Shaping a nanobody against a bacterial translational repressor

A methionine near the end of a helix marks the site explored here, with leucine and isoleucine nearby and a more polar helical surface alongside. The target is the cytotoxic translational repressor of a bacterial toxin-antitoxin stability system, and the binder is a 120-residue nanobody. All structures and binding effects described here are computed, not measured in a laboratory.

Target sequence: MWHLNKVTASFTAHLPRAAQNNFDTFQNAIHNLGIHPRDAAQMLGSADYKRLGTSDQYQIRLSGSERATFLVDTATRTVTILQVGGHT

Starting nanobody: QVQLQESGGGLVQAGGSLRLSCAASGSISSIQFMDWDRQAPGKQRELVATISNGGNILYADSVKGRFTISRDNAKNTVYLQMNSLKPEDTAVYYCNALVRIGYGEYYKYWGQGTQVTVSS

A model of the two together, with the target as the first chain:
Amino acid sequence: MWHLNKVTASFTAHLPRAAQNNFDTFQNAIHNLGIHPRDAAQMLGSADYKRLGTSDQYQIRLSGSERATFLVDTATRTVTILQVGGHT
Amino acid sequence: QVQLQESGGGLVQAGGSLRLSCAASGSISSIQFMDWDRQAPGKQRELVATISNGGNILYADSVKGRFTISRDNAKNTVYLQMNSLKPEDTAVYYCNALVRIGYGEYYKYWGQGTQVTVSS
């Protein structure tokens, strides 16, 4: 059963409503439905789930200009949110 | 407060079909997900299918191609069409809904379950 950790996550100060709704959908699919983050991204439709090429960091698109980045730990089945919103 | 009423369970021979219904009532304006879960005797409850408020769908691998989830928004009802049923599909099937109840706050409501029994 997958879980989500956002304790140390960085959120943009002003996240557009569409991006916030998509992040909520992604978060709740992982934490409340217990599914893998790739499958959770499917619940957003076209979220462009991808690994960033240097580590265990992953990215999804929340809206046209907004992204979320996270770590995926398969051993503990935990998604750790790094940033929500922006490209930083 | 959301109430969920499942119906459509029963006894069916292997290879047969059933259609489950889950009608939602009460304070239903902010449902984010409606899911079907199942629990067989001696097993943990597992997700079978989910549909988001945006219409995106996920199935468990064990039911892909045999089960179809759908939603009638006018009736606040989700359906699970179960085709090509197998004895291993025997379980209590639960409808549940994840509902936004405030900013960043969500609550999960469960139905009472409906028994599906598939005989060989």

Numbering runs sequentially along each chain, without an antibody numbering scheme. Mutations are always in the binder, and each design is built on and compared with the current lead, the best design so far.

1. In CDR3, binder Leu98 rests against target Asn28 and Asn32, while Lys108 hydrogen-bonds to the backbone of Asn32. Would L98I with K108Y mature affinity? No, predicted affinity erodes sharply, and the starting design remains the current lead. No reliable binding arrangement emerges, so contacts cannot show which mutation is responsible.

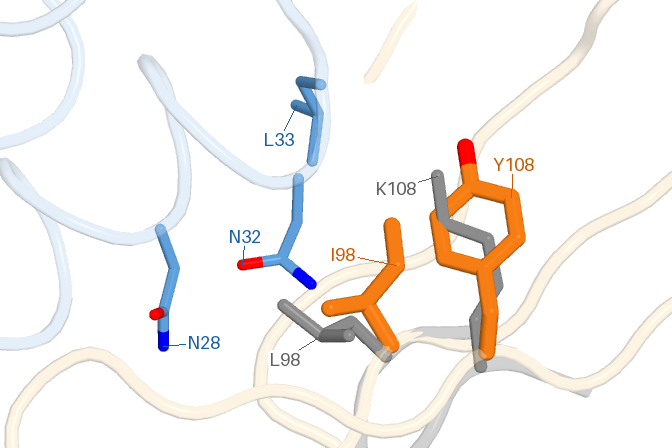
L98I and K108Y are overlaid on the earlier pose near target Asn28, Asn32 and Leu33, with old side chains gray, new ones orange and target residues blue. Throughout, dashed lines are the polar contacts of just the one model drawn; the text goes by what most predictions agree on, which may be fewer bonds.

2. Binder Asp35 grazes target Leu33, and binder Ser52 grazes target Met43. Is the D35R, S52D design going to bind worse? Yes, far worse in the prediction, with no dependable placement. A long arginine and a new carboxylate may be hard to accommodate beside these nonpolar residues.

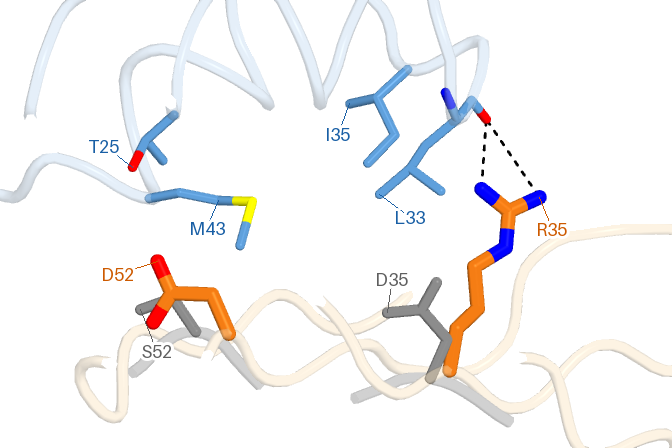
D35R and S52D appear with target Thr25, Leu33, Ile35 and Met43.

3. Binder Thr50 sits against target Leu33 and Met43, Leu58 against target Ile35 and Asp39, and Leu98 against target Asn28 and Asn32. Suppose T50L, L58I and L98Y were present: would this become a poorer binder? Yes, a much poorer one is predicted, and its position is uncertain. Larger side chains at 50 and 98 may crowd the interface.

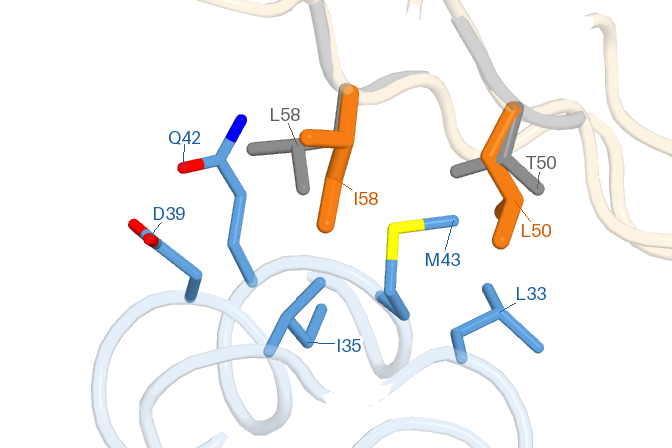
T50L and L58I are overlaid on the earlier pose near target Leu33, Ile35, Asp39 and Met43.

4. Binder Gln32, in CDR1, hydrogen-bonds to target Thr25 and Asn28, while Tyr106 bonds to target Asp24 and lies against Asn28. Would Q32L with Y106W count as affinity maturation? Yes, predicted affinity improves, making this the current lead. Leu32 and Trp106 both lie against target Asp24 and Asn28, while binder Ser52 gains a hydrogen bond to the target's Met43 backbone and Lys108 gains one to Asn32. Broader packing and these new bonds may outweigh the bonds surrendered.

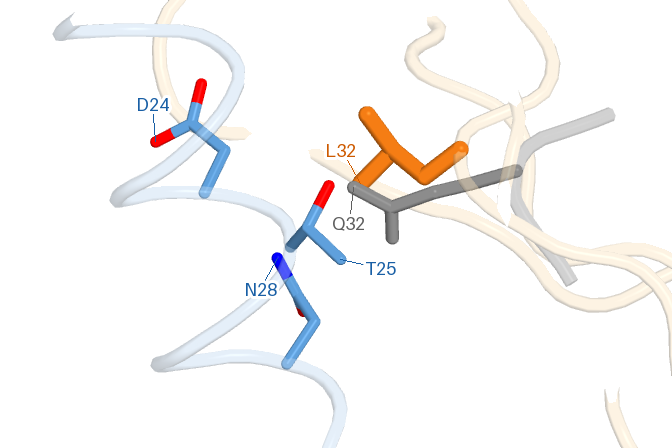
Q32L appears with target Asp24, Thr25 and Asn28.

5. Binder Ser52 now bonds to the target's Met43 backbone, Leu58 touches target Asp39, and Gly104 has no lasting partner. Will S52N, L58F and G104N make binding worse? No, it is predicted to be better, and all three carry forward. Asn52 keeps the backbone bond, Phe58 covers target Ile35 and Asp39, and Asn104 hydrogen-bonds to target Lys6. Binder framework residue Leu47 also meets Ile35, though some contacts elsewhere disappear. Fuller nonpolar coverage and the new polar link could both contribute.

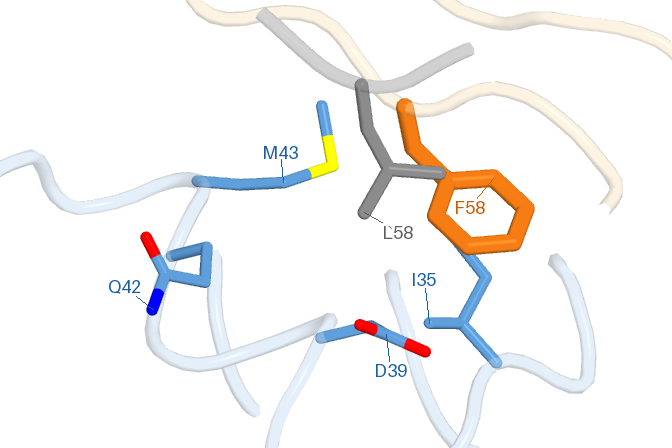
L58F appears with target Ile35, Asp39, Gln42 and Met43.

6. Binder Asp35 now presses against target Leu33, while Asn56 touches target Met43 and bonds to its backbone. With D35T and N56Y, would the nanobody be a poorer binder? No, it is modelled as a better one and becomes the current lead. Tyr56 gives up the hydrogen bond but spreads across target Met43, Leu44 and Gly45, while Thr35 only brushes Leu33. The ring's reach may help, as may removing a charge beside leucine.

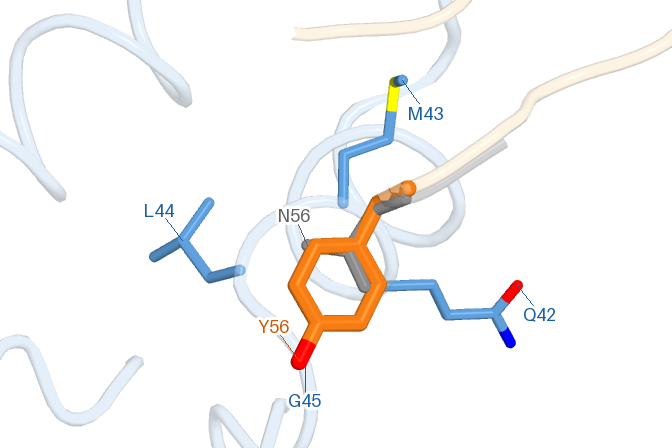
N56Y appears with target Gln42, Met43, Leu44 and Gly45.

7. Binder Leu32 touches target Asn28, and Trp106 covers target Asp24 and Asn28. Would reverting both, with L32Q and W106Y, mature affinity? No, computed affinity stays about flat, and the current lead stands. Hydrogen bonds to target Asp24, Thr25 and Asn28 return, while binder Phe33 loses Asn28. Polar bonding and packing seem to trade evenly here, so the advantage in design 4 may depend on the surrounding sequence.

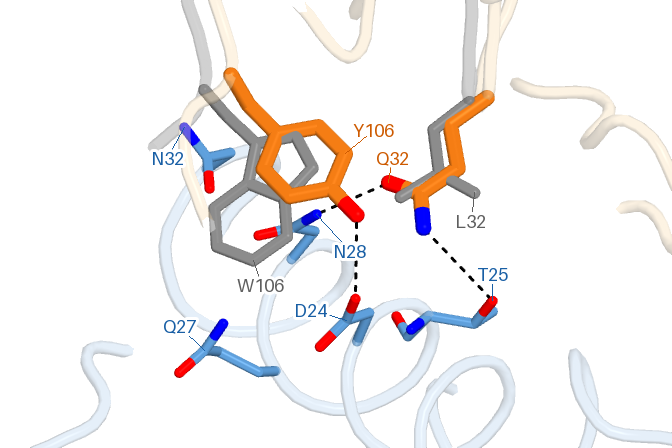
L32Q and W106Y appear with target Asp24, Thr25 and Asn28.

8. Binder Thr50 nestles against target Leu33 and Met43, and Arg100 forms a salt bridge with target Asp24. Is the T50R, R100N design going to bind worse? Yes, far worse by prediction, and no trustworthy complex results. Arginine probably fits badly in threonine's small nonpolar space, although the salt bridge is removed too.

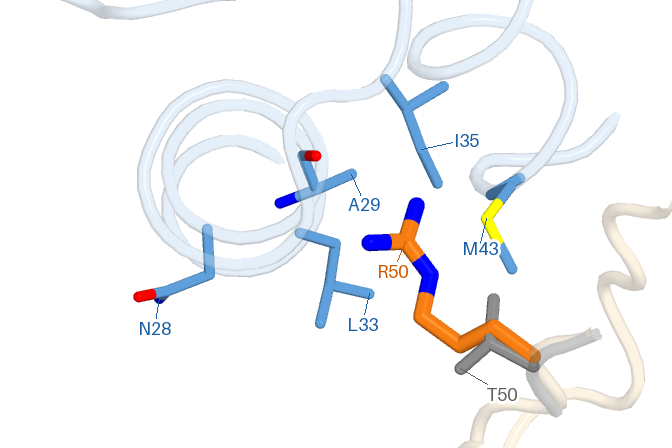
T50R is overlaid on the earlier pose near target Ala29, Leu33, Ile35 and Met43.

9. Binder Thr50 meets target Leu33 and Met43, and Tyr56 spans target Met43 through Gly45. Suppose T50I and Y56P were present: would binding be poorer? Yes, it is expected to be much poorer. Ile50 retains only Met43, Pro56 has no stable contact, and binder Phe33 and Asn52 lose interactions with Met43. Proline removes the aromatic ring and restricts the backbone, which may distort CDR2.

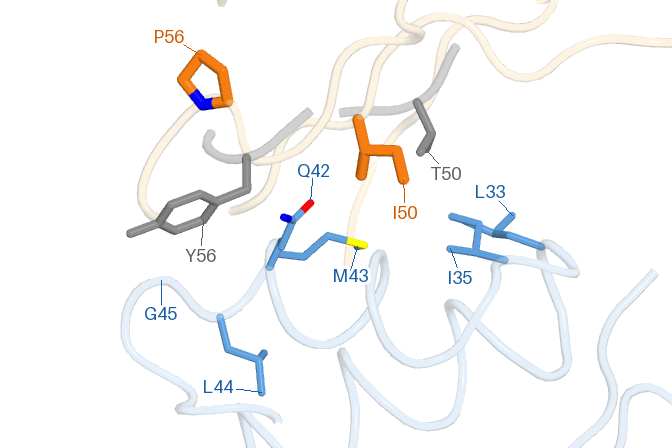
T50I and Y56P appear with target Leu33, Met43, Leu44 and Gly45.

10. Binder Leu32 lies against target Asn28, and Lys108 bonds to the target's Asn32 backbone. Would L32K with K108Y be affinity-maturing? No, modelled affinity falls steeply, with no clear binding mode. K108Y also occurs in design 1, suggesting that the lysine's bond matters, but neither design isolates it.

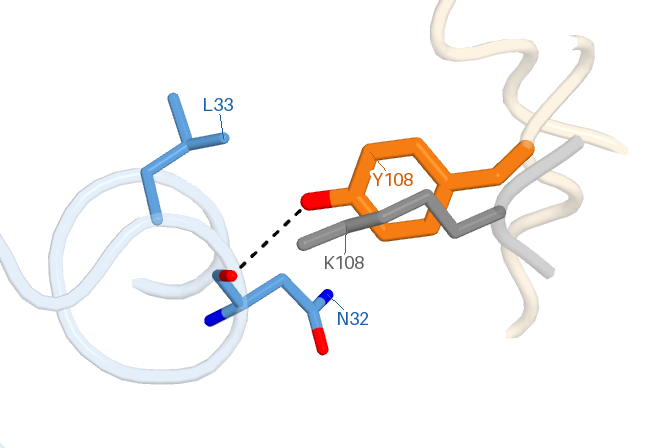
K108Y appears with target Asn32 and Leu33.

11. Binder Phe33 reaches target Thr25, Asn28, Ala29, Leu33 and Met43, while Leu98 and Trp106 both meet target Asn28. Will F33M, L98S and W106R worsen binding? Yes, the predicted loss is large, and the nanobody cannot be placed reliably. Giving up two aromatic side chains and a leucine probably strips away too much packing surface.

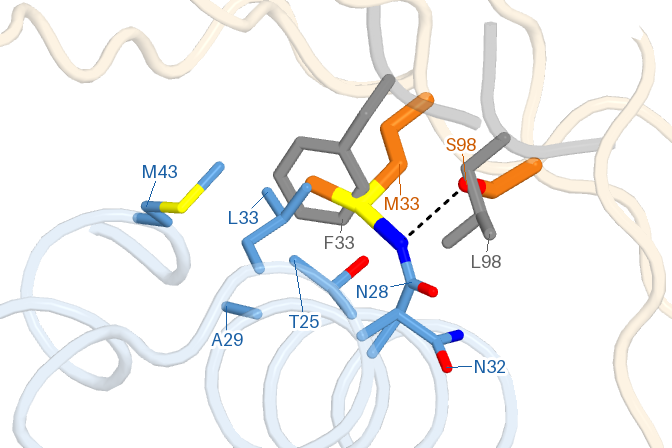
F33M and L98S appear with target Asn28, Asn32, Leu33 and Met43.

12. Binder Phe58 covers target Ile35, Asp39 and Met43, and Arg100 pairs with target Asp24. Given F58L and R100Q, would this be a poorer binder? No, it is predicted to be about as good, and the current lead stays. Leu58 keeps the same partners, while Gln100 has no steady one. The salt bridge appears dispensable, perhaps because water competes for both charges.

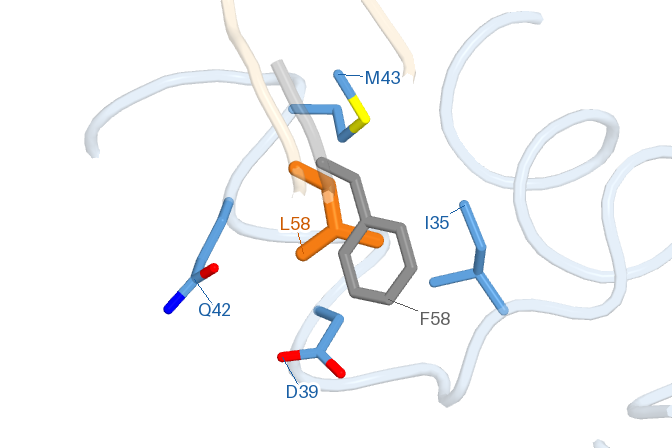
F58L appears with target Ile35, Asp39, Gln42 and Met43.

13. Binder Phe58 lies on target Ile35, Asp39 and Met43, and Trp106 on target Asp24 and Asn28. Would F58I with W106Y mature affinity? No, predicted affinity erodes greatly. Tyr106 hydrogen-bonds to target Asp24 and Gln27, but Ile58 loses Ile35 and binder Thr50 loses Met43. Since design 7 tolerates the tyrosine, suspicion falls on isoleucine, whose branch near the backbone may fit poorly.

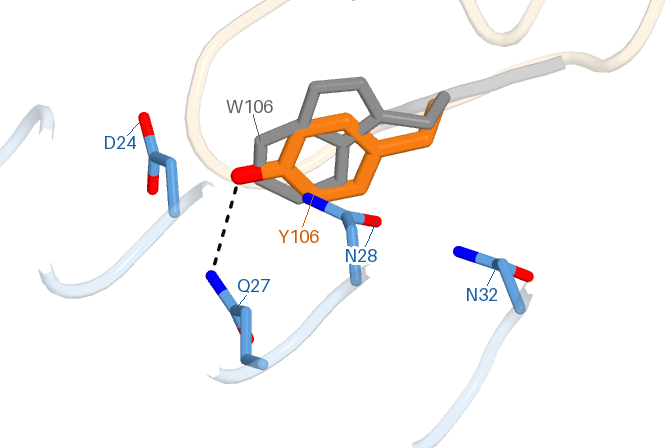
W106Y appears with target Asp24, Gln27, Asn28 and Asn32.

14. Binder Tyr56 stretches over target Met43, Leu44 and Gly45, and Asn104 bonds to target Lys6. Is the Y56N, N104G design going to bind worse? Yes, computed binding is worse. Asn56 reaches only Met43, the Lys6 bond vanishes, and binder Asn52 lets go of Met43. This supports Tyr56 and Asn104 as a pair without separating their contributions.

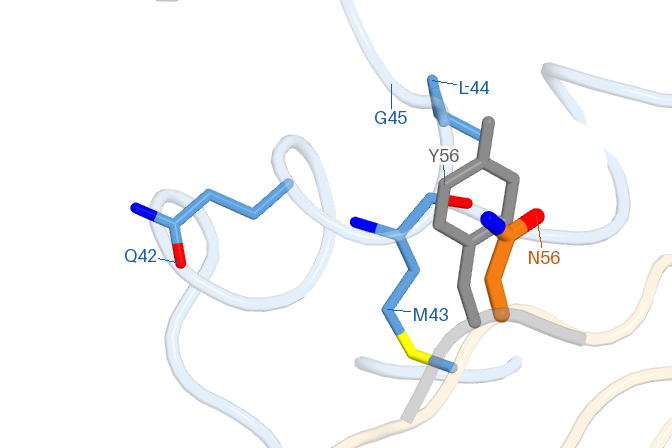
Y56N appears with target Gln42, Met43, Leu44 and Gly45.

15. Binder Ile57 skims target Met43, and Leu98 contacts target Asn28 and Asn32. Suppose I57T and L98F were introduced: would a poorer binder result? Yes, a far poorer one is expected. Thr57 grazes target Gln42, Phe98 shifts to target Leu33, and binder Leu32, Phe33 and Leu47 each lose a partner, though some new contacts form near target Asn21. The bulky ring may push the nanobody out of register.

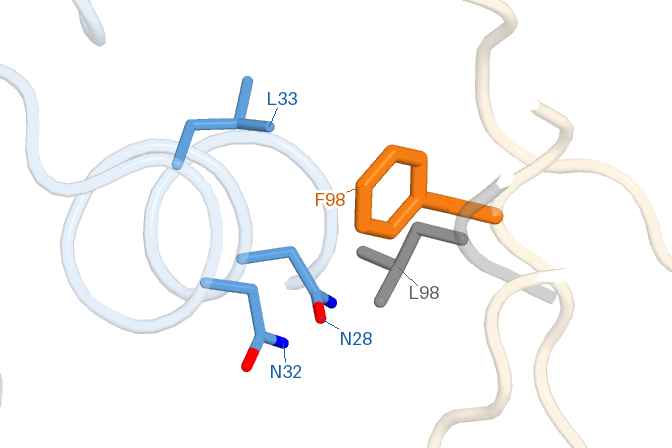
L98F appears with target Asn28, Asn32 and Leu33.

16. Binder Phe58 touches target Ile35, Asp39 and Met43, and Arg100 bridges to target Asp24. Would F58L with R100P raise affinity? No, predicted affinity is roughly unchanged, and neither mutation is kept. Leu58 holds Ile35 and Asp39, while Pro100 makes no lasting contact, again suggesting that the salt bridge adds little.

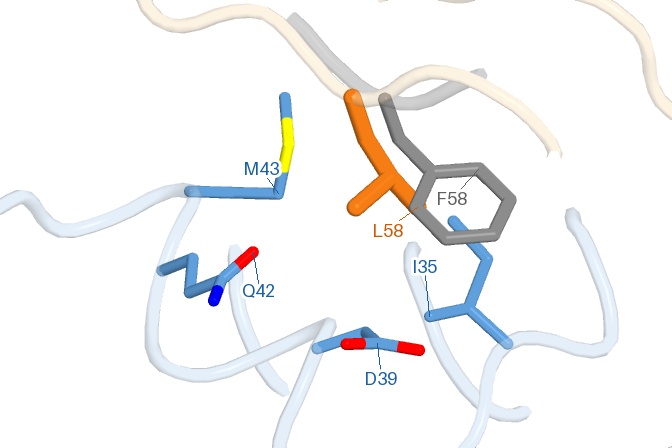
F58L appears with target Ile35, Asp39, Gln42 and Met43.

17. Binder Phe58 covers the patch around target Ile35, and Trp106 lies over target Asp24 and Asn28. Will F58M with W106K bind worse? Yes, far worse in the prediction, with no well-defined complex. Lysine could in principle pair with Asp24, but it probably cannot replace a broad ring, and the flexible methionine may also cost something.

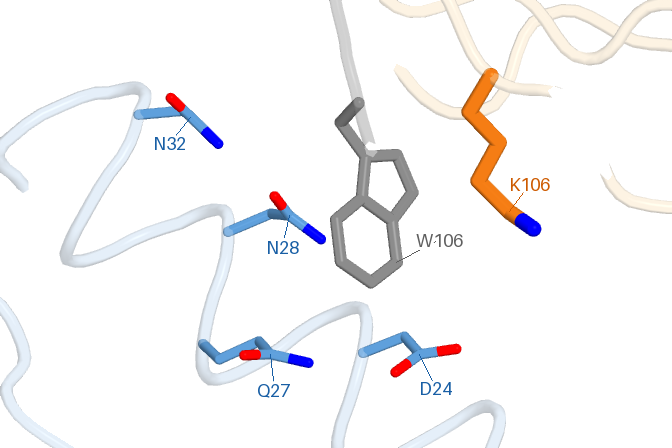
W106K is overlaid on the earlier pose near target Asp24, Gln27, Asn28 and Asn32.

18. Binder Asn52 bonds to the target's Met43 backbone, and Trp106 meets target Asp24 and Asn28. With N52Y and W106F, would this become a poorer binder? Yes, it is modelled as much poorer. Phe106 keeps the same partners, but Tyr52 leaves Met43 to bond with target Thr25, and binder Leu32 and Phe33 lose Asn28. Tyrosine may be too large for position 52, though its effect is not isolated.

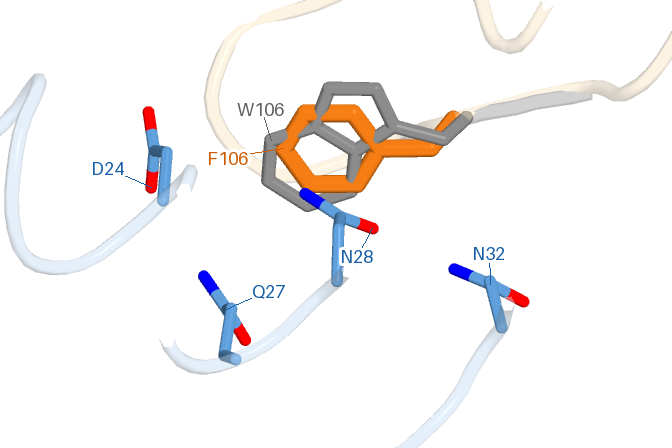
W106F appears with target Asp24, Gln27, Asn28 and Asn32.

The best overall is design 6, carrying Q32L, D35T, S52N, N56Y, L58F, G104N and Y106W. It is predicted to bind far better than the starting nanobody, and its interface is modelled with confidence.

Final nanobody: QVQLQESGGGLVQAGGSLRLSCAASGSISSILFMTWDRQAPGKQRELVATINNGGYIFYADSVKGRFTISRDNAKNTVYLQMNSLKPEDTAVYYCNALVRIGYNEWYKYWGQGTQVTVSS

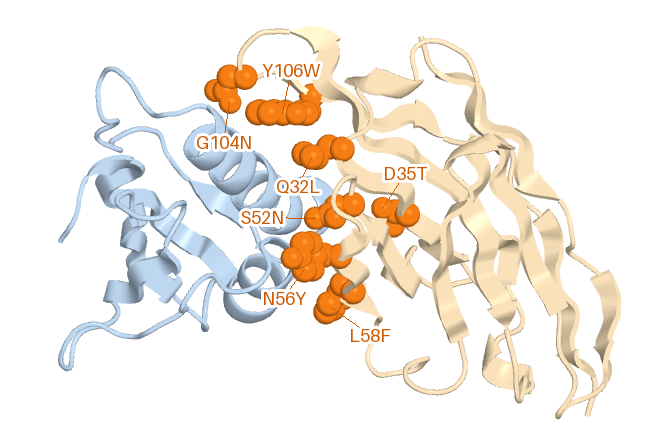
The final complex shows the target in pale blue and the binder in pale orange, with side chains that differ from the start as orange spheres.

What does this target want from a binder? Because the mutations come in groups, preferences at single positions are inferences. Around target Leu33, Ile35 and Met43, the predictions favor closely fitted packing: aromatic Phe33, small Thr50, broad Tyr56, and phenylalanine or leucine at binder position 58, with compact Asn52 bonding to the target backbone.

Along the target helix bearing Asp24, Asn28 and Asn32, they favor binder Leu98 and either Trp106 with Leu32 or Tyr106 with Gln32. Binder Asn104 and Lys108 supply hydrogen bonds, while Arg100 seems replaceable. The predictions argue against designs that enlarge binder position 50, put rings at 52, 98 or 108, place proline at 56 or isoleucine at 58, or exchange the ring at 106 for a positive charge.